The starting design is a nanobody of 126 residues, set against a bacterial winged helix-turn-helix domain-containing protein.

Target sequence: MTSQDDVSAIGTTAGVVWKELHQNGPMTVAALKKVQNLSESEVQRAIGWLAREEKIRFEKQGKGVLIALK

Starting nanobody: QVQLQESGGGLVQAGGSLRLSCAASGGTLSIYNMAWFRQAPGKAREFAAGISRSGGTTDYEDSVKGRFTISRDNAKNTMYLQMNSLKPEDTAVYYCAAIRLSSDDIQREDDYWAYWGKGTQVTVSS

Predicted starting complex, target first:
Amino acid sequence: MTSQDDVSAIGTTAGVVWKELHQNGPMTVAALKKVQNLSESEVQRAIGWLAREEKIRFEKQGKGVLIALK
Amino acid sequence: QVQLQESGGGLVQAGGSLRLSCAASGGTLSIYNMAWFRQAPGKAREFAAGISRSGGTTDYEDSVKGRFTISRDNAKNTMYLQMNSLKPEDTAVYYCAAIRLSSDDIQREDDYWAYWGKGTQVTVSS
Repeated sequence: MTSQDDVSAIGTTAGVVWKELHQNGPMTVAALKKVQNLSESEVQRAIGWLAREEKIRFEKQGKGVLIALK
Repeated sequence: QVQLQESGGGLVQAGGSLRLSCAASGGTLSIYNMAWFRQAPGKAREFAAGISRSGGTTDYEDSVKGRFTISRDNAKNTMYLQMNSLKPEDTAVYYCAAIRLSSDDIQREDDYWAYWGKGTQVTVSS
């Protein structure tokens, strides 16, 4: 897999994560990993992609953080 | 966003029963998978029981299976935990938790769950 394929994979996963957030509302990282069978690194890279695109916000819930669409 | 409030905790003799309630506001429970967790003094918060949004799937930690029954009443926007045959080792703060998902999947890890109540104390004396 080339470095361009790695970049494309992040964008693809970001789309999958976006779709989950749209369908379910705010989610934890653990939930995103489980429902899409994604690794921690895949979810975090996708979150970074979406954050840079200003598509998401972070909600604090006690000691945890929820990922939500703007 | 949904806010959760537990009630029904208290002091009870070993062998006794309690029913805990988790009332929701700011949202309807019918779209949430729900769970009860408990945290004994000096221990990590641990899964006790879970119920899917449909009510069709339930899960119980082995030590409570057969003694605890999780249920939900979506018309009252409330989840319940009926606790029978209580033992001193059931002493803990009990928390309700929720997550909105379309699947009936119940996960035991506490970092999976999105919304939490503040907890209600259950103390079982010998």

Every structure and every effect on binding described here comes from computation, not measurement. Residues are numbered sequentially along each chain, not by an antibody scheme.

The nanobody meets the target through its CDR3 loop. Its R100 and L101 rest against target N24, with L101 also reaching M27 and V35. The backbones of binder D111 and Y112 hydrogen-bond to T28, in a target loop. The Y112 ring lies over the target's helical A30, A31 and K34, and binder Q107 also touches K34. Binder A114 and Y115 sit against L66, on a target strand.

Q: Do D111→N and Y115→N together weaken predicted binding?

A: Yes, greatly. N111 keeps the backbone hydrogen bond to target T28, but N115 gives up the tyrosine's contact with target L66 and only grazes Q61. A small polar amide is a poor substitute for a ring beside leucine, which may explain the loss, though removing the charge at 111 could also matter.

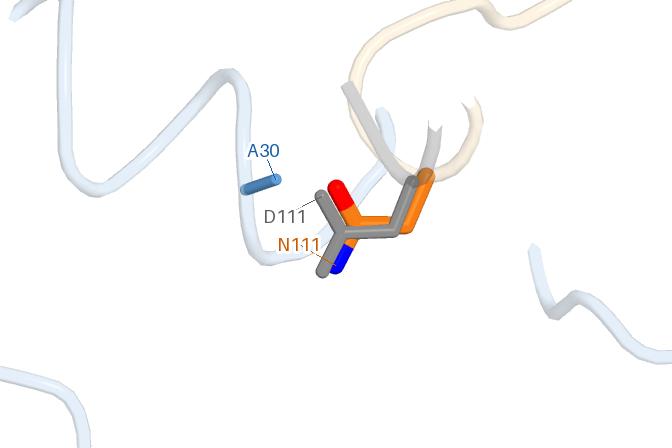
D111→N near target A30, with the old side chain gray, the new one orange and target residues blue, as in all the close-ups. In every panel, a dashed line is a polar contact in that particular model; the text follows the consensus of the predictions, so the two can differ.

Q: Is R53→K favourable or unfavourable for modelled binding?

A: Neither; it looks neutral. Position 53 is in CDR2, and neither arginine nor lysine makes a lasting contact with the target from there. The starting design remains the best design so far.

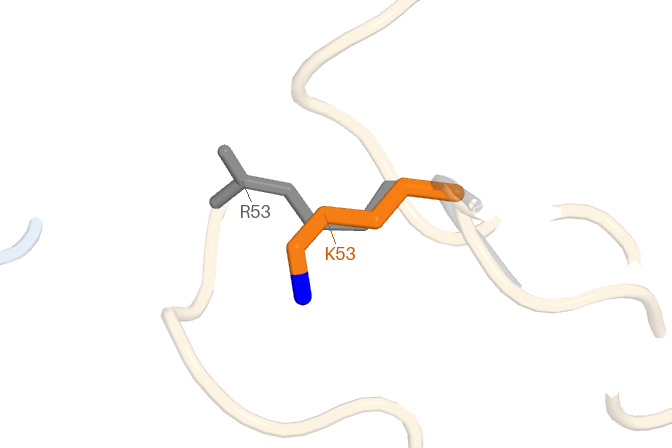
R53→K, with no target residue close enough to be drawn.

Q: Would S102→D with A114→K be expected to disrupt binding?

A: Yes, severely, and the variant cannot be placed reliably on the target. Before the change, S102 only brushes target N24, while A114 sits against target L66. A long, charged lysine may fit badly in that nonpolar spot, but its effect cannot be separated from the aspartate's.

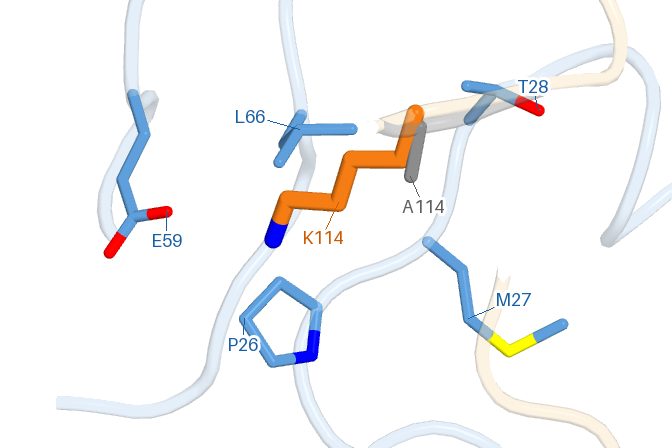
A114→K laid onto the earlier design's pose, with target P26, M27, T28, E59 and L66.

Q: In which direction do D105→I and I106→V push predicted binding?

A: Upward. D105 has no steady partner, whereas I105 settles against target K34 and V35. Isoleucine suits both valine and the hydrocarbon stem of lysine. Binder S102 also gains a backbone hydrogen bond to target N24. Position 106 stays out of contact, so I105 is the likelier contributor, although the two are not tested apart. Both substitutions are carried forward.

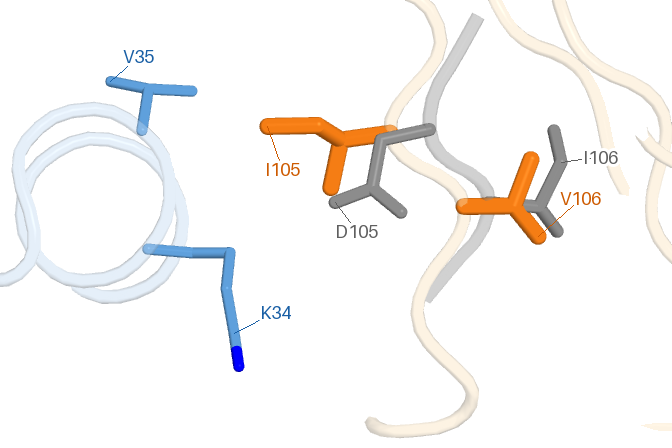
D105→I and I106→V beside target K34 and V35.

Q: If the best design so far acquires L101→F, which way is binding predicted to move?

A: Sharply downward. Leucine touches target N24, M27 and V35, while phenylalanine keeps only the latter two. Binder I105 also loses its hold on K34 and V35. Both side chains at 101 are hydrophobic, so shape seems to be the issue: the rigid ring may unsettle the neighbouring stretch of CDR3.

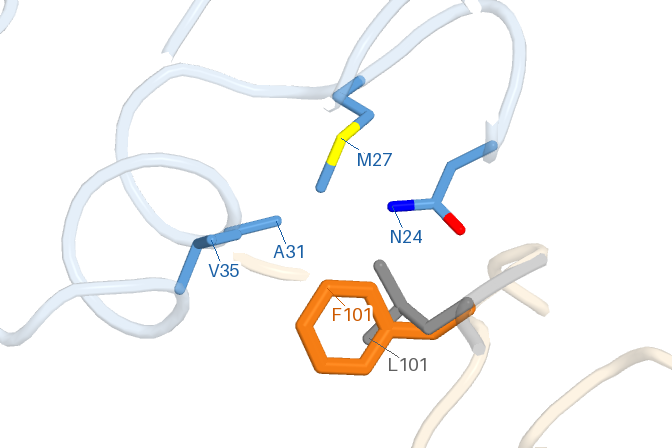
L101→F among target N24, M27, A31 and V35.

Q: Is the computed effect of Y112→F on affinity enhancing, neutral or detrimental?

A: Enhancing. Phenylalanine keeps the backbone hydrogen bond to target T28 and covers the same A30, A31 and K34, so the contacts alone do not explain the gain. Plausibly, this largely nonpolar patch prefers a ring without a hydroxyl, which is costly to shield from water. F112 joins the best design so far.

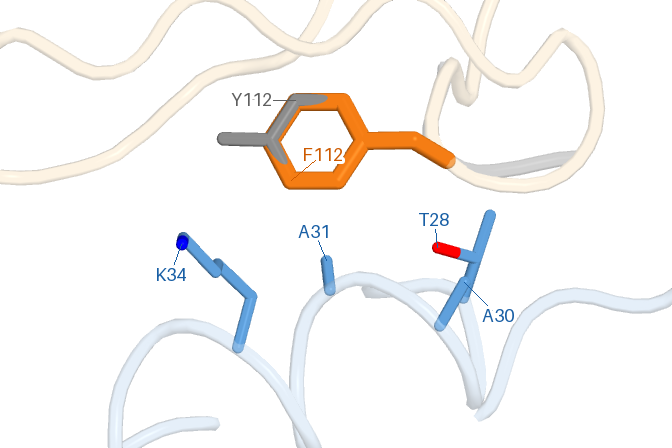
Y112→F beside target T28, A30, A31 and K34.

Q: Is R100→E with F112→P predicted to weaken binding?

A: Yes, drastically, and no dependable binding arrangement emerges. Glutamate reverses the charge of the residue lying against target N24. Proline removes the aromatic ring from the target helix, and it also restricts the backbone and lacks an amide hydrogen, at a position whose backbone bonds to T28. Either change could be responsible.

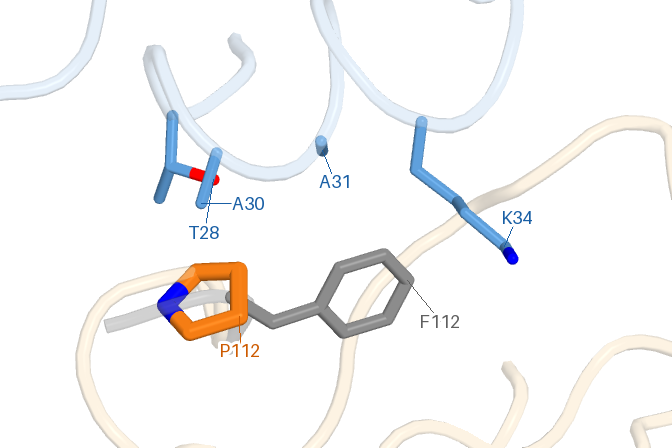
F112→P laid onto the earlier design's pose, with target T28, A30, A31 and K34.

Q: Is the pair L101→Y and S102→D favourable or unfavourable for predicted binding?

A: Unfavourable. Y101 keeps target N24 and V35 but trades M27 for E20, suggesting that a ring again fails to sit as leucine does. By now S102 both touches and hydrogen-bonds to target Q23, besides its backbone bond to N24. D102 preserves both bonds but nestles less closely against Q23. The contacts do not show why this pair loses less than L101→F alone.

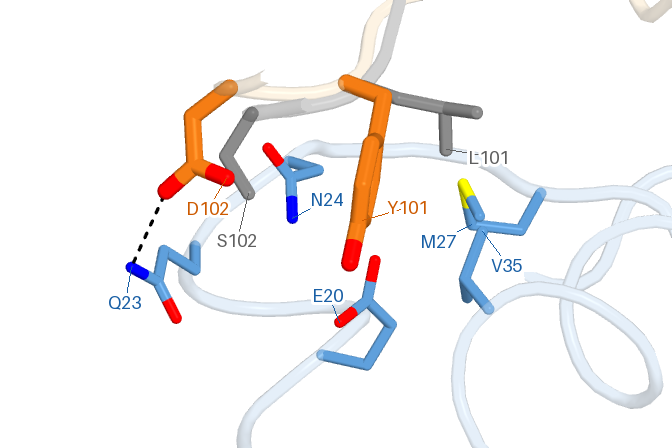
L101→Y and S102→D with target E20, Q23, N24, M27 and V35.

Q: Would D111→E with F112→W disrupt modelled binding?

A: Yes, badly, leaving the nanobody's position uncertain. Both substitutions keep the chemical class but enlarge the side chain, at the two residues whose backbones bond to target T28. That close approach may leave little spare room, though neither change is tested alone.

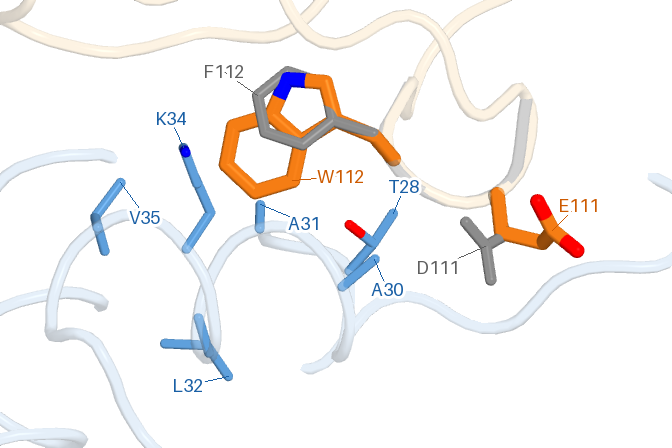
F112→W and D111→E laid onto the earlier design's pose, with target T28, A30, A31, L32, K34 and V35.

Q: Which way do L101→I and W113→R push computed binding?

A: Far downward, with no trustworthy model of the complex. Isoleucine branches closer to the backbone than leucine and may not fit among target N24, M27 and V35. W113 only skims target T28, but a large aromatic residue can support the loop's own shape, which arginine might not do. The cause remains open.

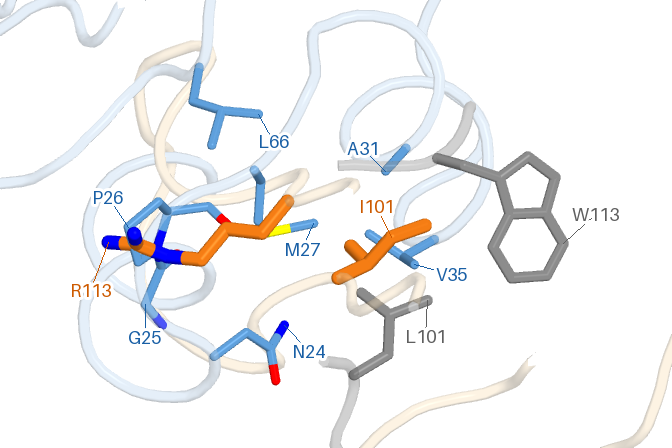
L101→I and W113→R laid onto the earlier design's pose, with target residues including N24, M27, V35 and L66.

Q: If the best design so far takes on R100→Y and F112→L, where is binding expected to go?

A: Steeply downward, and the modelling settles on no convincing placement. The variant replaces both the arginine against target N24 and the flat ring over A30, A31 and K34. Leucine is nonpolar but may cover that surface less well, and the tyrosine at 100 may share the blame.

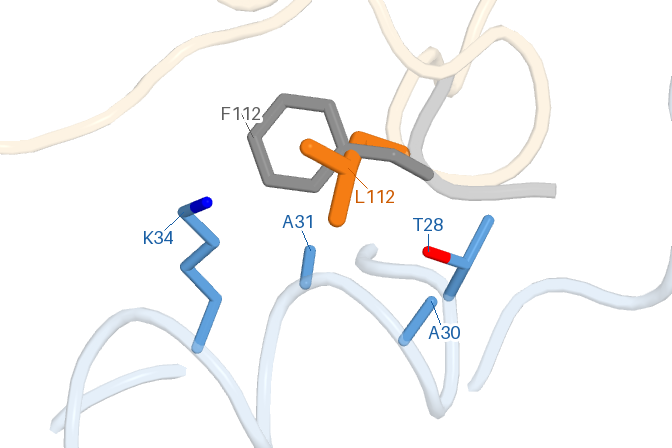
F112→L with target T28, A30, A31 and K34.

Q: Is F112→Q predicted to be enhancing, neutral or detrimental for affinity?

A: Strongly detrimental, and the variant has no reliable docked position. This single substitution shows that the side chain at 112 matters, even though the hydrogen bond to target T28 uses the backbone. A flexible, polar glutamine presumably cannot replace a ring over two alanines and the stem of K34.

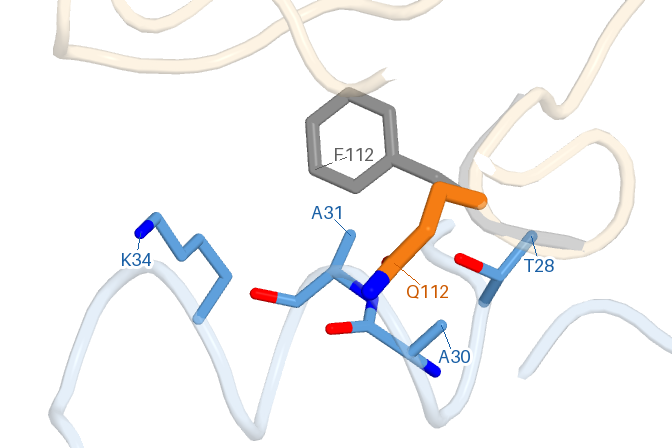
F112→Q laid onto the earlier design's pose, with target T28, A30, A31 and K34.

Q: Do I105→D and F112→Y weaken predicted binding?

A: Yes, they do. Both restore starting residues. D105 loses the isoleucine's contact with target K34 and forms no steady replacement, despite its opposite charge. Y112 touches the same residues as phenylalanine. The result agrees with the earlier gains and suggests that V106, still present, is not enough to sustain them.

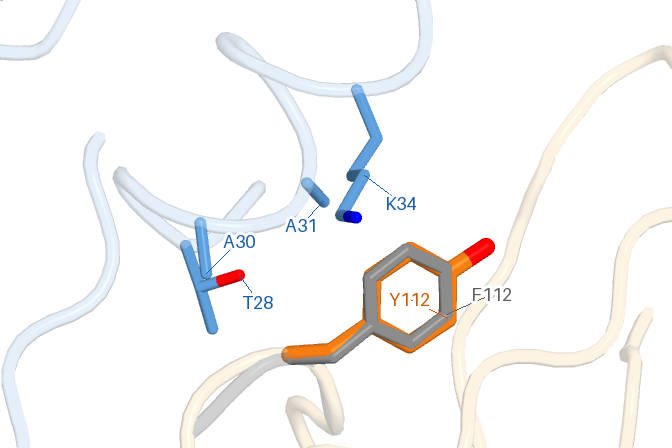
F112→Y beside target T28, A30, A31 and K34.

Q: Is S103→K with Q107→D favourable or unfavourable for computed binding?

A: Favourable. Q107 merely rests against target K34, whereas D107 forms a salt bridge with it. K103 makes a glancing contact with target V35, where serine has none. The charge pair is the more likely source of the gain, though it is not isolated. Both substitutions enter the best design so far.

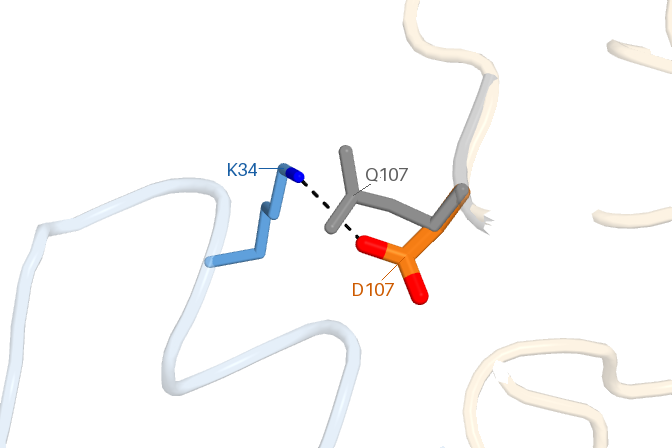
Q107→D beside target K34.

Q: Would I99→S with S102→K be expected to disrupt binding?

A: Yes, predicted binding falls. S99 loses the isoleucine's light touch on target T28 and A31. K102 keeps the backbone bond to N24 and still lies against Q23, but no longer hydrogen-bonds to it. Serine's short reach may suit that glutamine better, and the smaller residue at 99 could also loosen the loop.

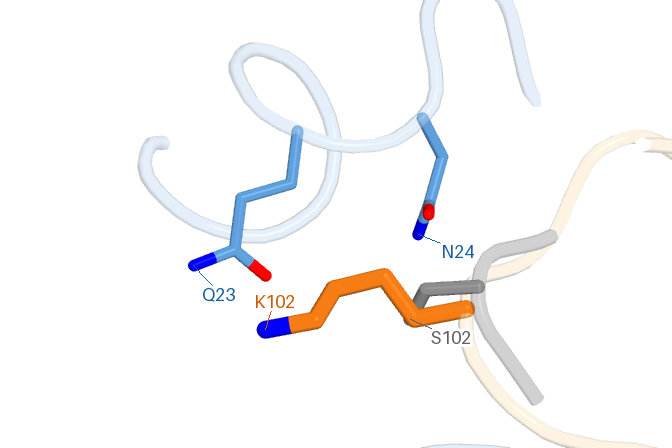
S102→K beside target Q23 and N24.

Q: In which direction do R100→T and A114→F push modelled binding?

A: A long way downward. F114 spreads beyond target L66 to T28, Q61, G64 and V65, while T100 has only faint contact with N24 and P26. Binder I99 gains contact with T28 and S102 a hydrogen bond to N24, but L101 loses V35 and S102 loses Q23. The bulky ring, the missing arginine or both may shift the loop, and the added contacts do not compensate.

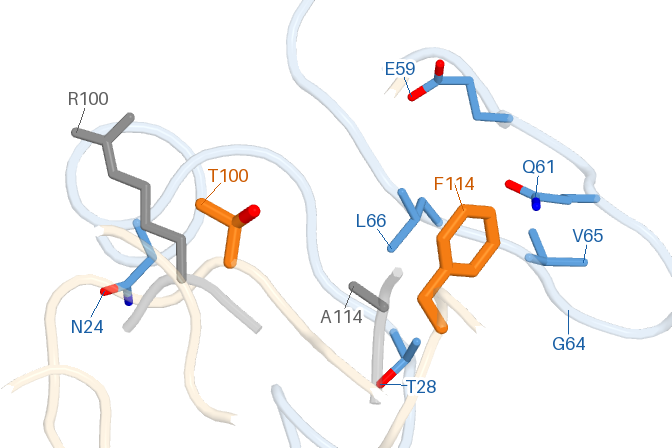
A114→F and R100→T with target N24, T28, E59, Q61, G64, V65 and L66.

Q: Were the best design so far to gain F112→M and A114→G, how would predicted binding move?

A: Markedly downward. M112 retains the ring's partners, but G114 only skirts target L66 and its neighbours, and binder I105 loses V35. Framework residues R45 and Y95 now meet target K63, with R45 bringing two positive charges together. Greater flexibility at 112 and 114 may let the nanobody tilt into this less suitable position.

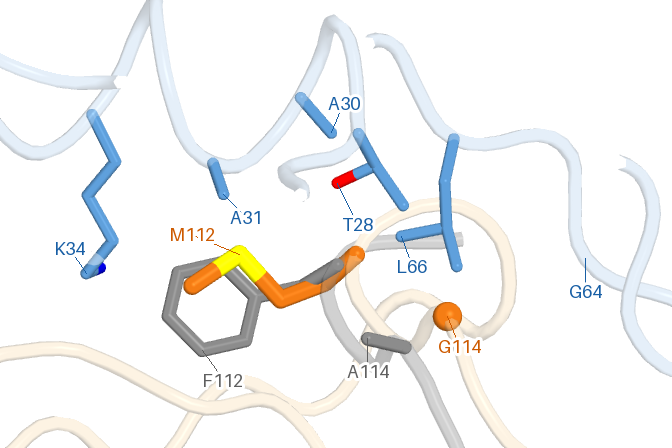
F112→M and A114→G with target T28, A30, A31, K34, G64 and L66.

Q: Are L101→A and F112→W together computed to be enhancing, neutral or detrimental for affinity?

A: Heavily detrimental, with no credible placement on the target. Alanine is probably too short to span target N24, M27 and V35, while tryptophan may crowd the surface at A30 and A31. Both variants containing W112 fare poorly, but each carries a second substitution.

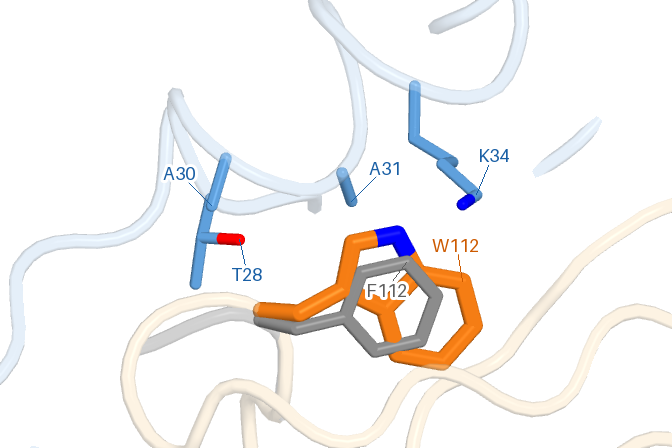
F112→W with target T28, A30, A31 and K34.

The best design overall carries S103→K, D105→I, I106→V, Q107→D and Y112→F. It is predicted to bind far better than the starting design, and its interface is modelled with confidence.

Final nanobody: QVQLQESGGGLVQAGGSLRLSCAASGGTLSIYNMAWFRQAPGKAREFAAGISRSGGTTDYEDSVKGRFTISRDNAKNTMYLQMNSLKPEDTAVYYCAAIRLSKDIVDREDDFWAYWGKGTQVTVSS

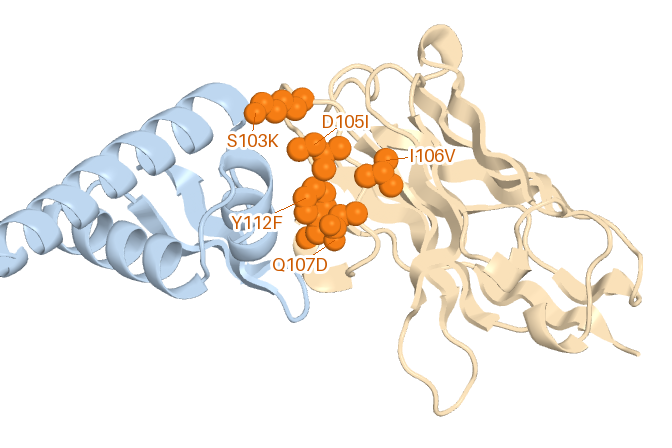
The whole final complex, with the target pale blue, the binder pale orange and side chains that differ from the start as orange spheres.

The predictions favour a CDR3 that covers the target's small nonpolar patches and satisfies the polar groups around them. The clearest preferences are for leucine at binder position 101, against target N24, M27 and V35, and phenylalanine at 112, over A30, A31 and K34. The backbones of binder 111 and 112 should stay bonded to T28. Target K34 appears to welcome both a hydrophobic neighbour, binder I105, and an acidic partner, binder D107.

On evidence from paired substitutions, the predictions also favour keeping binder R100 against target N24, S102 bonded to Q23 and N24, and the small A114 and aromatic Y115 against L66. They disfavour rings at 101 and glutamine at 112. Less certainly, they argue against other replacements for F112, bulk or glycine at 114, and changes that bring binder R45 close to target K63.